Engineer: The target is a bacterial type II toxin-antitoxin system HicB family antitoxin.

Target sequence: MKIFTAIVERDSDTKLYVGYVPGFPGAHSQAESLDELQENLREVIEMLLEDEDLAFETEFVGTQQIAIQ

Starting minibinder: MSKIEKEMLEEIERFYRTIMKEKYFIEGLVSALKRGKENLVRRLIAINFKSVRRFIEYEVKDEKIKERLFKRIEELEEKVFEEAKKEFEAQN

A model of the two together, with the target as the first chain:
């Protein structure tokens, strides 16, 4: 089992959910709901992993919360 | 033009506007073009319109209206493809 972390945002203009996997070229999608976004990203990731020549640009290591006083 | 067709065209435009400002997406398409994977590029673009295609299938009953809406999506998919090609060529 391989797990990928997507950053999910909501476009402030269109209100669509947008998701992408950091360092994974082309791993991006959009949808009206979070469930649909997850399904779309799964399909995208599966397609990209079929590409023998695909190279990851970075390694995901996590997220950090930064507090500002 | 009918109310439903106008509303669906606005939905299609929303999807197009969102994808065209997504820098990471376009860069990913360029990466695939560099590898000679035009069919992959077209499939990646199509997934980004899958939600609005499904929404139209559900909401629109008139087959002629639906046909025009799907043709509009195809036109925008081609514009996304041409933008990726322009970006790819600009890097050479």
């Amino acid at each position: 089992m391989k797990i990928f972390t997507a950053i999910v945002e909501r476009d402030s203009d269109t209100k669509l959910y947008v998701g992408y996997v950091p360092g994974f070229p082309g791993a991006h999608s959009q949808a009206e709901s979070l469930d649909e976004l997850q399904e779309n990203l799964r399909e995208v990731i599966e397609m990209l992993l079929e590409d023998e020549d695909l190279a990851f640009e970075t390694e995901f290591v996590g997220t950090q919360q930064i507090a500002i006083q | 033009m009918s109310k439903i067709e106008k509303e669906m065209l606005e939905e299609i435009e929303r999807f197009y506007r969102t994808i065209m400002k997504e820098k990471y997406f376009i860069e990913g398409l360029v990466s695939a073009l560099k590898r000679g994977k035009e069919n992959l590029v077209r499939r990646l673009i199509a997934i980004n319109f899958k939600s609005v295609r499904r929404f139209i299938e559900y909401e629109v009953k008139d087959e002629k209206i639906k046909e025009r809406l799907f043709k509009r999506i195809e036109e925008l998919e081609e514009k996304v493809f041409e933008e990726a090609k322009k970006e790819f060529e600009a890097q050479n």

Analyst: All structures and binding outcomes here are computed predictions, not measurements.

Engineer: The first candidate makes the binder replacements F25I and K37R. F25 rests on target H28, and K37 grazes target D51 and D53. How does the interaction change?

Analyst: Its predicted strength is about the same, so the starting design remains the baseline. I25 keeps the packing and adds a backbone hydrogen bond to target H28, while R37 forms salt bridges with both aspartates. Contacts lost elsewhere may offset these.

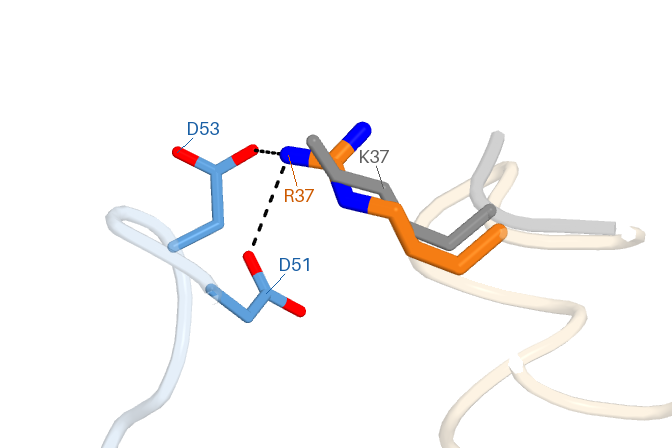
K37R beside target D51 and D53, with the old side chain gray, the new one orange and target residues blue. Only one of the repeated predictions is pictured each time, with dashes for its possible hydrogen bonds; a bond that most other predictions lack is treated as absent in the text.

Engineer: Should I prioritize G28I with N48T? G28 barely reaches target P25 and G26, while N48 packs against and hydrogen-bonds to target Q30.

Analyst: No, predicted binding falls, and no reliable bound arrangement emerges. A bulky side chain replacing glycine may crowd the target, though neither replacement is tested alone.

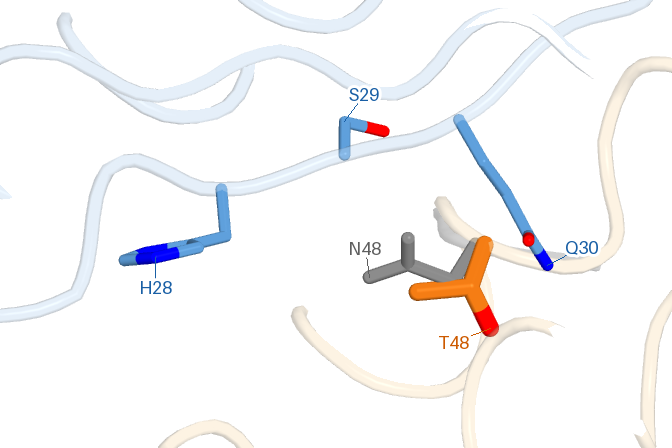
N48T near target H28, S29 and Q30.

Engineer: Does T18H with I47M lose affinity? T18 touches target T14 and Q30, and I47 lies against target N40, E43, V44 and M47.

Analyst: No, predicted affinity is roughly preserved, and the baseline stays. H18 hydrogen-bonds to target D11 and H28. The new methionine covers the same helical patch as isoleucine, suggesting that either hydrophobic side chain fits.

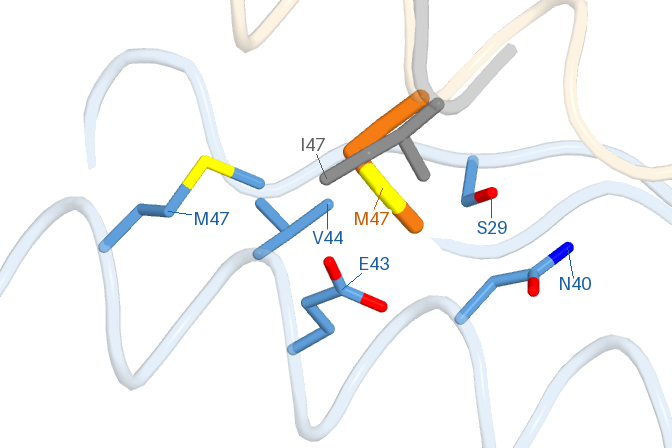
I47M with target N40, E43, V44 and M47.

Engineer: What do I19T and S51M do to the interaction? I19 brushes target Q30, and S51 hydrogen-bonds to target E36.

Analyst: They leave modelled binding essentially unaltered. T19 hydrogen-bonds to target Q30 and M51 packs against target E36, but binder R54 loses its salt bridge to that glutamate. The trades may cancel, and neither replacement is kept.

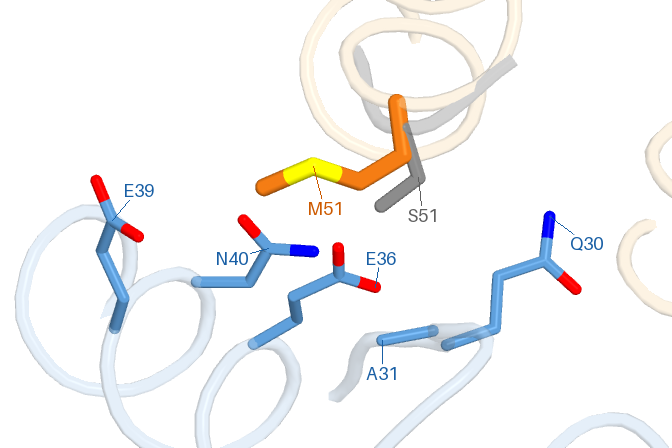
S51M near target E36, E39 and N40.

Engineer: Is G28A with L40F worth prioritizing? G28 skims target P25 and G26, and L40 leans on target M47.

Analyst: Not particularly; expected binding is about level, so the baseline holds. A28 meets target P25, and F40 spreads across target M47, L48 and D51. A methyl group apparently fits at 28, but the added packing brings no clear benefit.

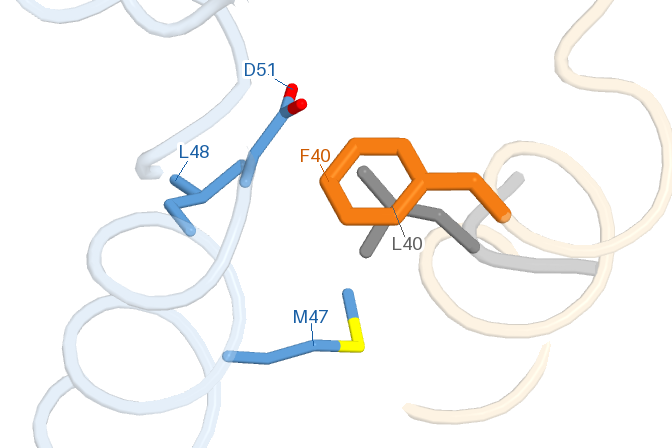
L40F with target M47, L48 and D51.

Engineer: Do E22I and K50L cost affinity? E22 touches target V18 and H28 near the like-charged D11, and K50 forms a salt bridge with target E43.

Analyst: Yes, predicted affinity is lost, and the binder cannot be placed with confidence. Removing the lysine's charge pairing is a plausible cause, although isoleucine in the binder's loop could also contribute.

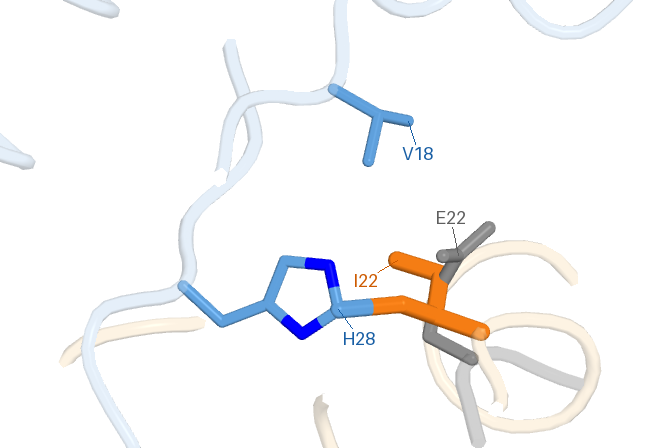
E22I beside target V18 and H28.

Engineer: How do Y24F and K50E alter the interaction? Y24 sits against target Y20, and K50 pairs with target E43.

Analyst: The computed interaction is diminished, with no dependable pose to inspect. Glutamate would put a negative charge near target E43. Both candidates that remove K50 do worse, which suggests its charge matters, though each carries another replacement.

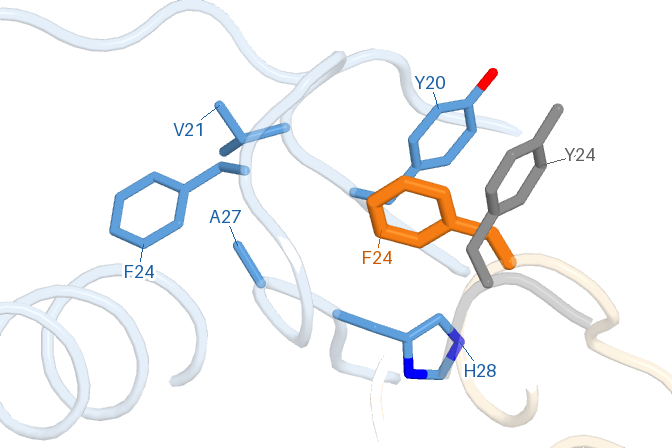
Y24F near target Y20, F24 and H28.

Engineer: Should T18S with I19G get priority? T18 hydrogen-bonds to target T14 and packs against target Q30, which I19 only grazes.

Analyst: There is no particular reason; predicted binding hardly moves, and the baseline stays. S18 touches target T14 and hydrogen-bonds to Q30, while G19 remains marginal. Bulk seems dispensable at these positions.

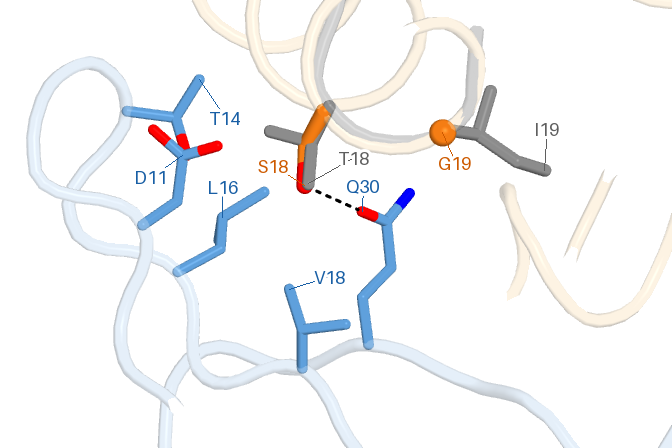
T18S and I19G with target T14, L16 and Q30.

Engineer: Does G28L with N48K lose affinity? G28 lies just within reach of target P25 and G26, and N48 hydrogen-bonds with target Q30.

Analyst: Yes, modelled affinity drops, and the bound arrangement is uncertain. Alanine is tolerated at 28 while both candidates with larger residues fare worse, consistent with crowding. Lysine at 48 may also disturb bonding to the target strand.

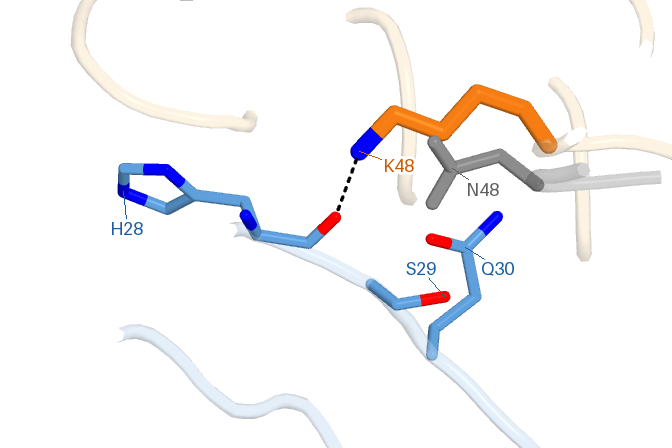
N48K beside target H28, S29 and Q30.

Engineer: What is the effect of R14K with L44I? R14 contacts target T14 and L16 and forms a salt bridge with E32. L44 packs against target V44 and L48.

Analyst: The predicted interaction is greatly enhanced, and this becomes the baseline. K14 retains only packing on target T14, and I44 only on target L48. These sparser contacts don't explain the gain, and neither replacement can take sole credit.

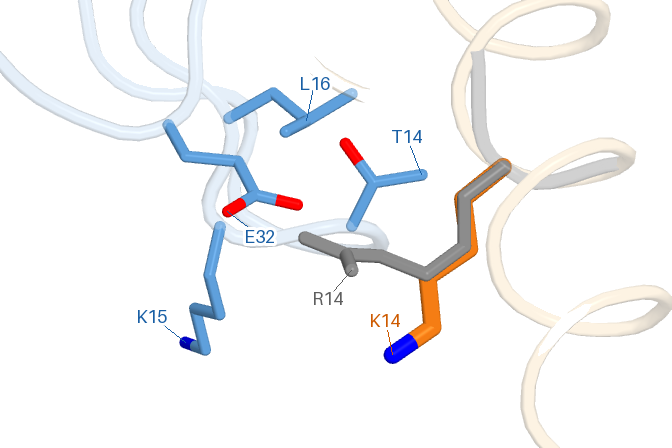
R14K with target T14, L16 and E32.

Engineer: Should I prioritize adding L40W and I47S? L40 touches target M47, and I47 covers target N40, E43, V44 and M47.

Analyst: No, expected binding falls. W40 reaches target M47, E50 and D51. S47 hydrogen-bonds to target S29 but keeps only V44 from the old patch. Since methionine is tolerated here, lost hydrophobic coverage is a likely cause, though tryptophan may share the blame.

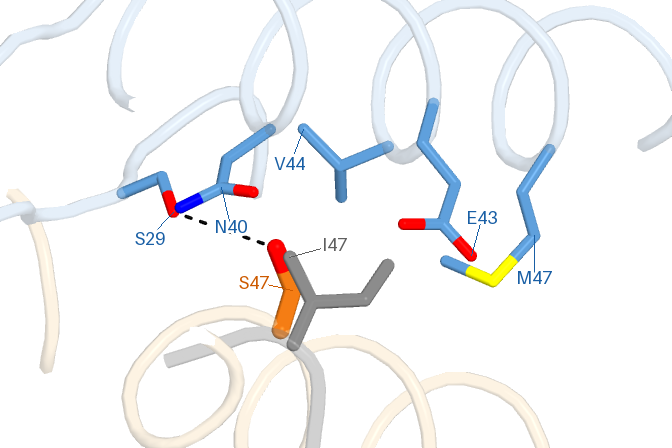
I47S near target S29, N40, E43, V44 and M47.

Engineer: Does A32L sacrifice affinity? A32, in the binder's second helix, has no consistent target contact.

Analyst: No, it gains predicted affinity and joins the baseline. L32 reaches target L48 and L54, probably filling hydrophobic space that alanine leaves open. Nearby contacts shift too, but the gain traces to this one replacement.

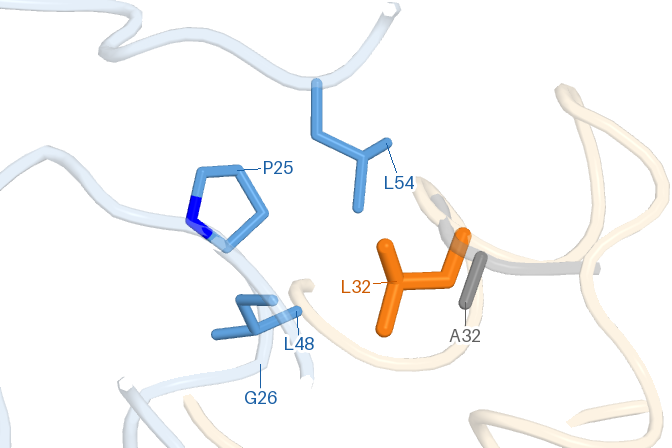
A32L with target P25, G26, L48 and L54.

Engineer: How does the interaction respond to Y24I and F55K? In this baseline Y24 has no lasting target contact, and F55 just brushes target E32.

Analyst: It is predicted to strengthen, and both are carried forward. I24 packs against target Y20, and K55 forms a salt bridge with target E32. Lysine plausibly suits that acidic neighbor better than phenylalanine, but either new contact could be responsible.

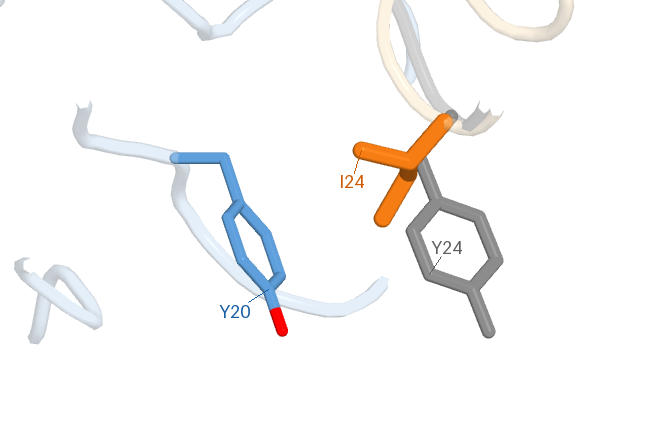
Y24I beside target Y20.

Engineer: Does F15Q with R43M deserve priority? F15 lies on target L16, Q30 and E32, with a backbone hydrogen bond to Q30. R43 rests on target M47.

Analyst: No, computed binding falls sharply. Q15 still touches target L16 and Q30, even adding a hydrogen bond, and M43 still meets target M47. Glutamine may be a poor substitute for a broad aromatic face, and losing arginine's charge may hurt against this acidic target.

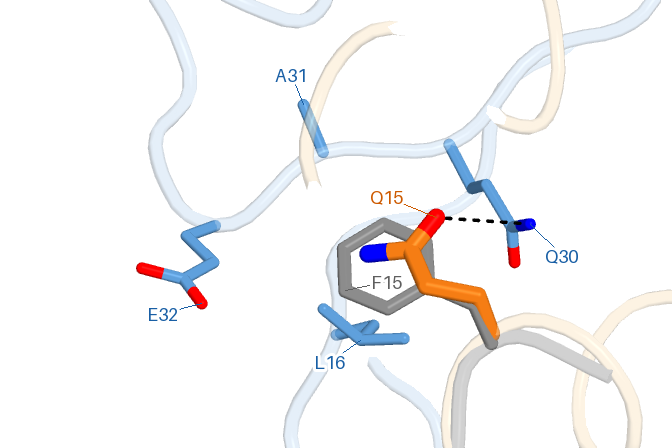
F15Q with target L16, Q30 and E32.

Engineer: Is affinity lost with F15Y and E22S? F15 contacts target L16, Q30 and E32. E22 touches target V18, close to the acidic E9 and D11.

Analyst: No, predicted affinity rises, making this the baseline. Y15 keeps a ring against target L16 and Q30, while S22 hydrogen-bonds to target H28, as binder N48 now does. Relief of charge repulsion may help, though the replacements' effects are not separated.

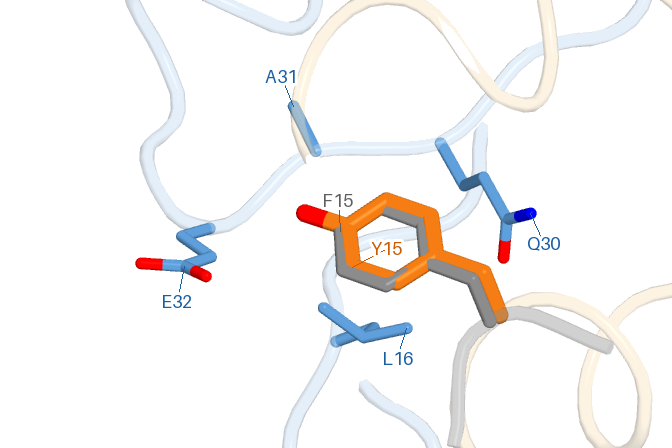
F15Y near target L16, Q30 and E32.

Engineer: How do K37H and N48T affect the interaction? K37 forms salt bridges with target D51 and D53, and N48 hydrogen-bonds to target H28 and Q30.

Analyst: Modelled binding is about unchanged, so the baseline stays. H37 hydrogen-bonds to both aspartates, perhaps compensating for the salt bridges, and T48 keeps the backbone bond to target Q30. Tolerance of threonine here points toward G28I as the earlier problem, although the surrounding sequence differs.

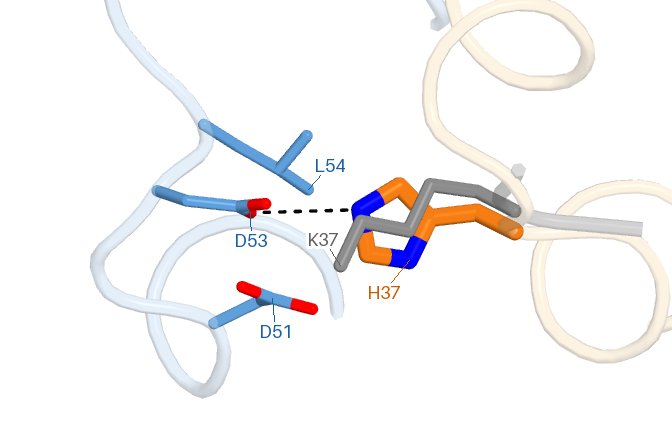
K37H with target D51, D53 and L54.

Engineer: Which candidate is best overall?

Analyst: The one carrying R14K, F15Y, E22S, Y24I, A32L, L44I and F55K. Its predicted binding is far better than the start's, and its interface is confidently modelled.

Its sequence: MSKIEKEMLEEIEKYYRTIMKSKIFIEGLVSLLKRGKENLVRRIIAINFKSVRRKIEYEVKDEKIKERLFKRIEELEEKVFEEAKKEFEAQN

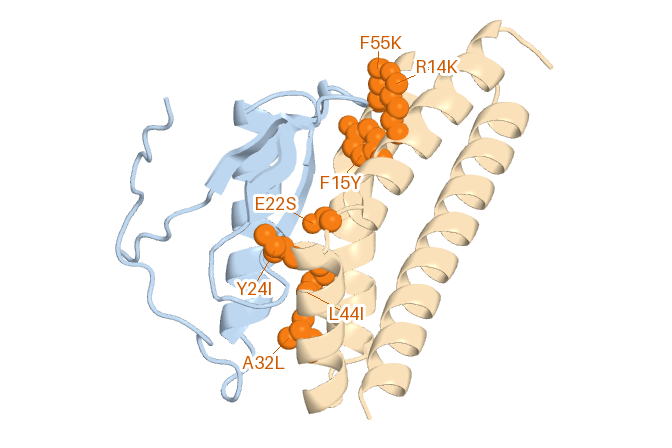
The whole final complex, with the target pale blue, the binder pale orange and side chains that differ from the start as orange spheres.

Engineer: What does this target want from a binder?

Analyst: The predictions favor hydrophobic packing bordered by positive charge. Leucine at binder position 32, against target P25, L48 and L54, has the cleanest evidence. Paired replacements suggest an aromatic ring at 15 over target L16 and Q30, a sizeable hydrophobic residue at 47 on the target helix, and isoleucine at 24 against target Y20. Binder K14 and I44 together bring a large predicted gain, for unclear reasons.

Around that packing, binder K50 and K55 pair with target E43 and E32, and binder R17, K21, K37 and R54 meet other acidic residues. Neutral polar side chains suit binder positions 22 and 48, beside the target strand bearing H28 and Q30.

The predictions lean against bulk at 28, serine at 47, glutamine at 15 paired with methionine at 43, and losing the positive charge at 50, though each warning rests on paired replacements. Extra contacts alone do not reliably improve predicted binding.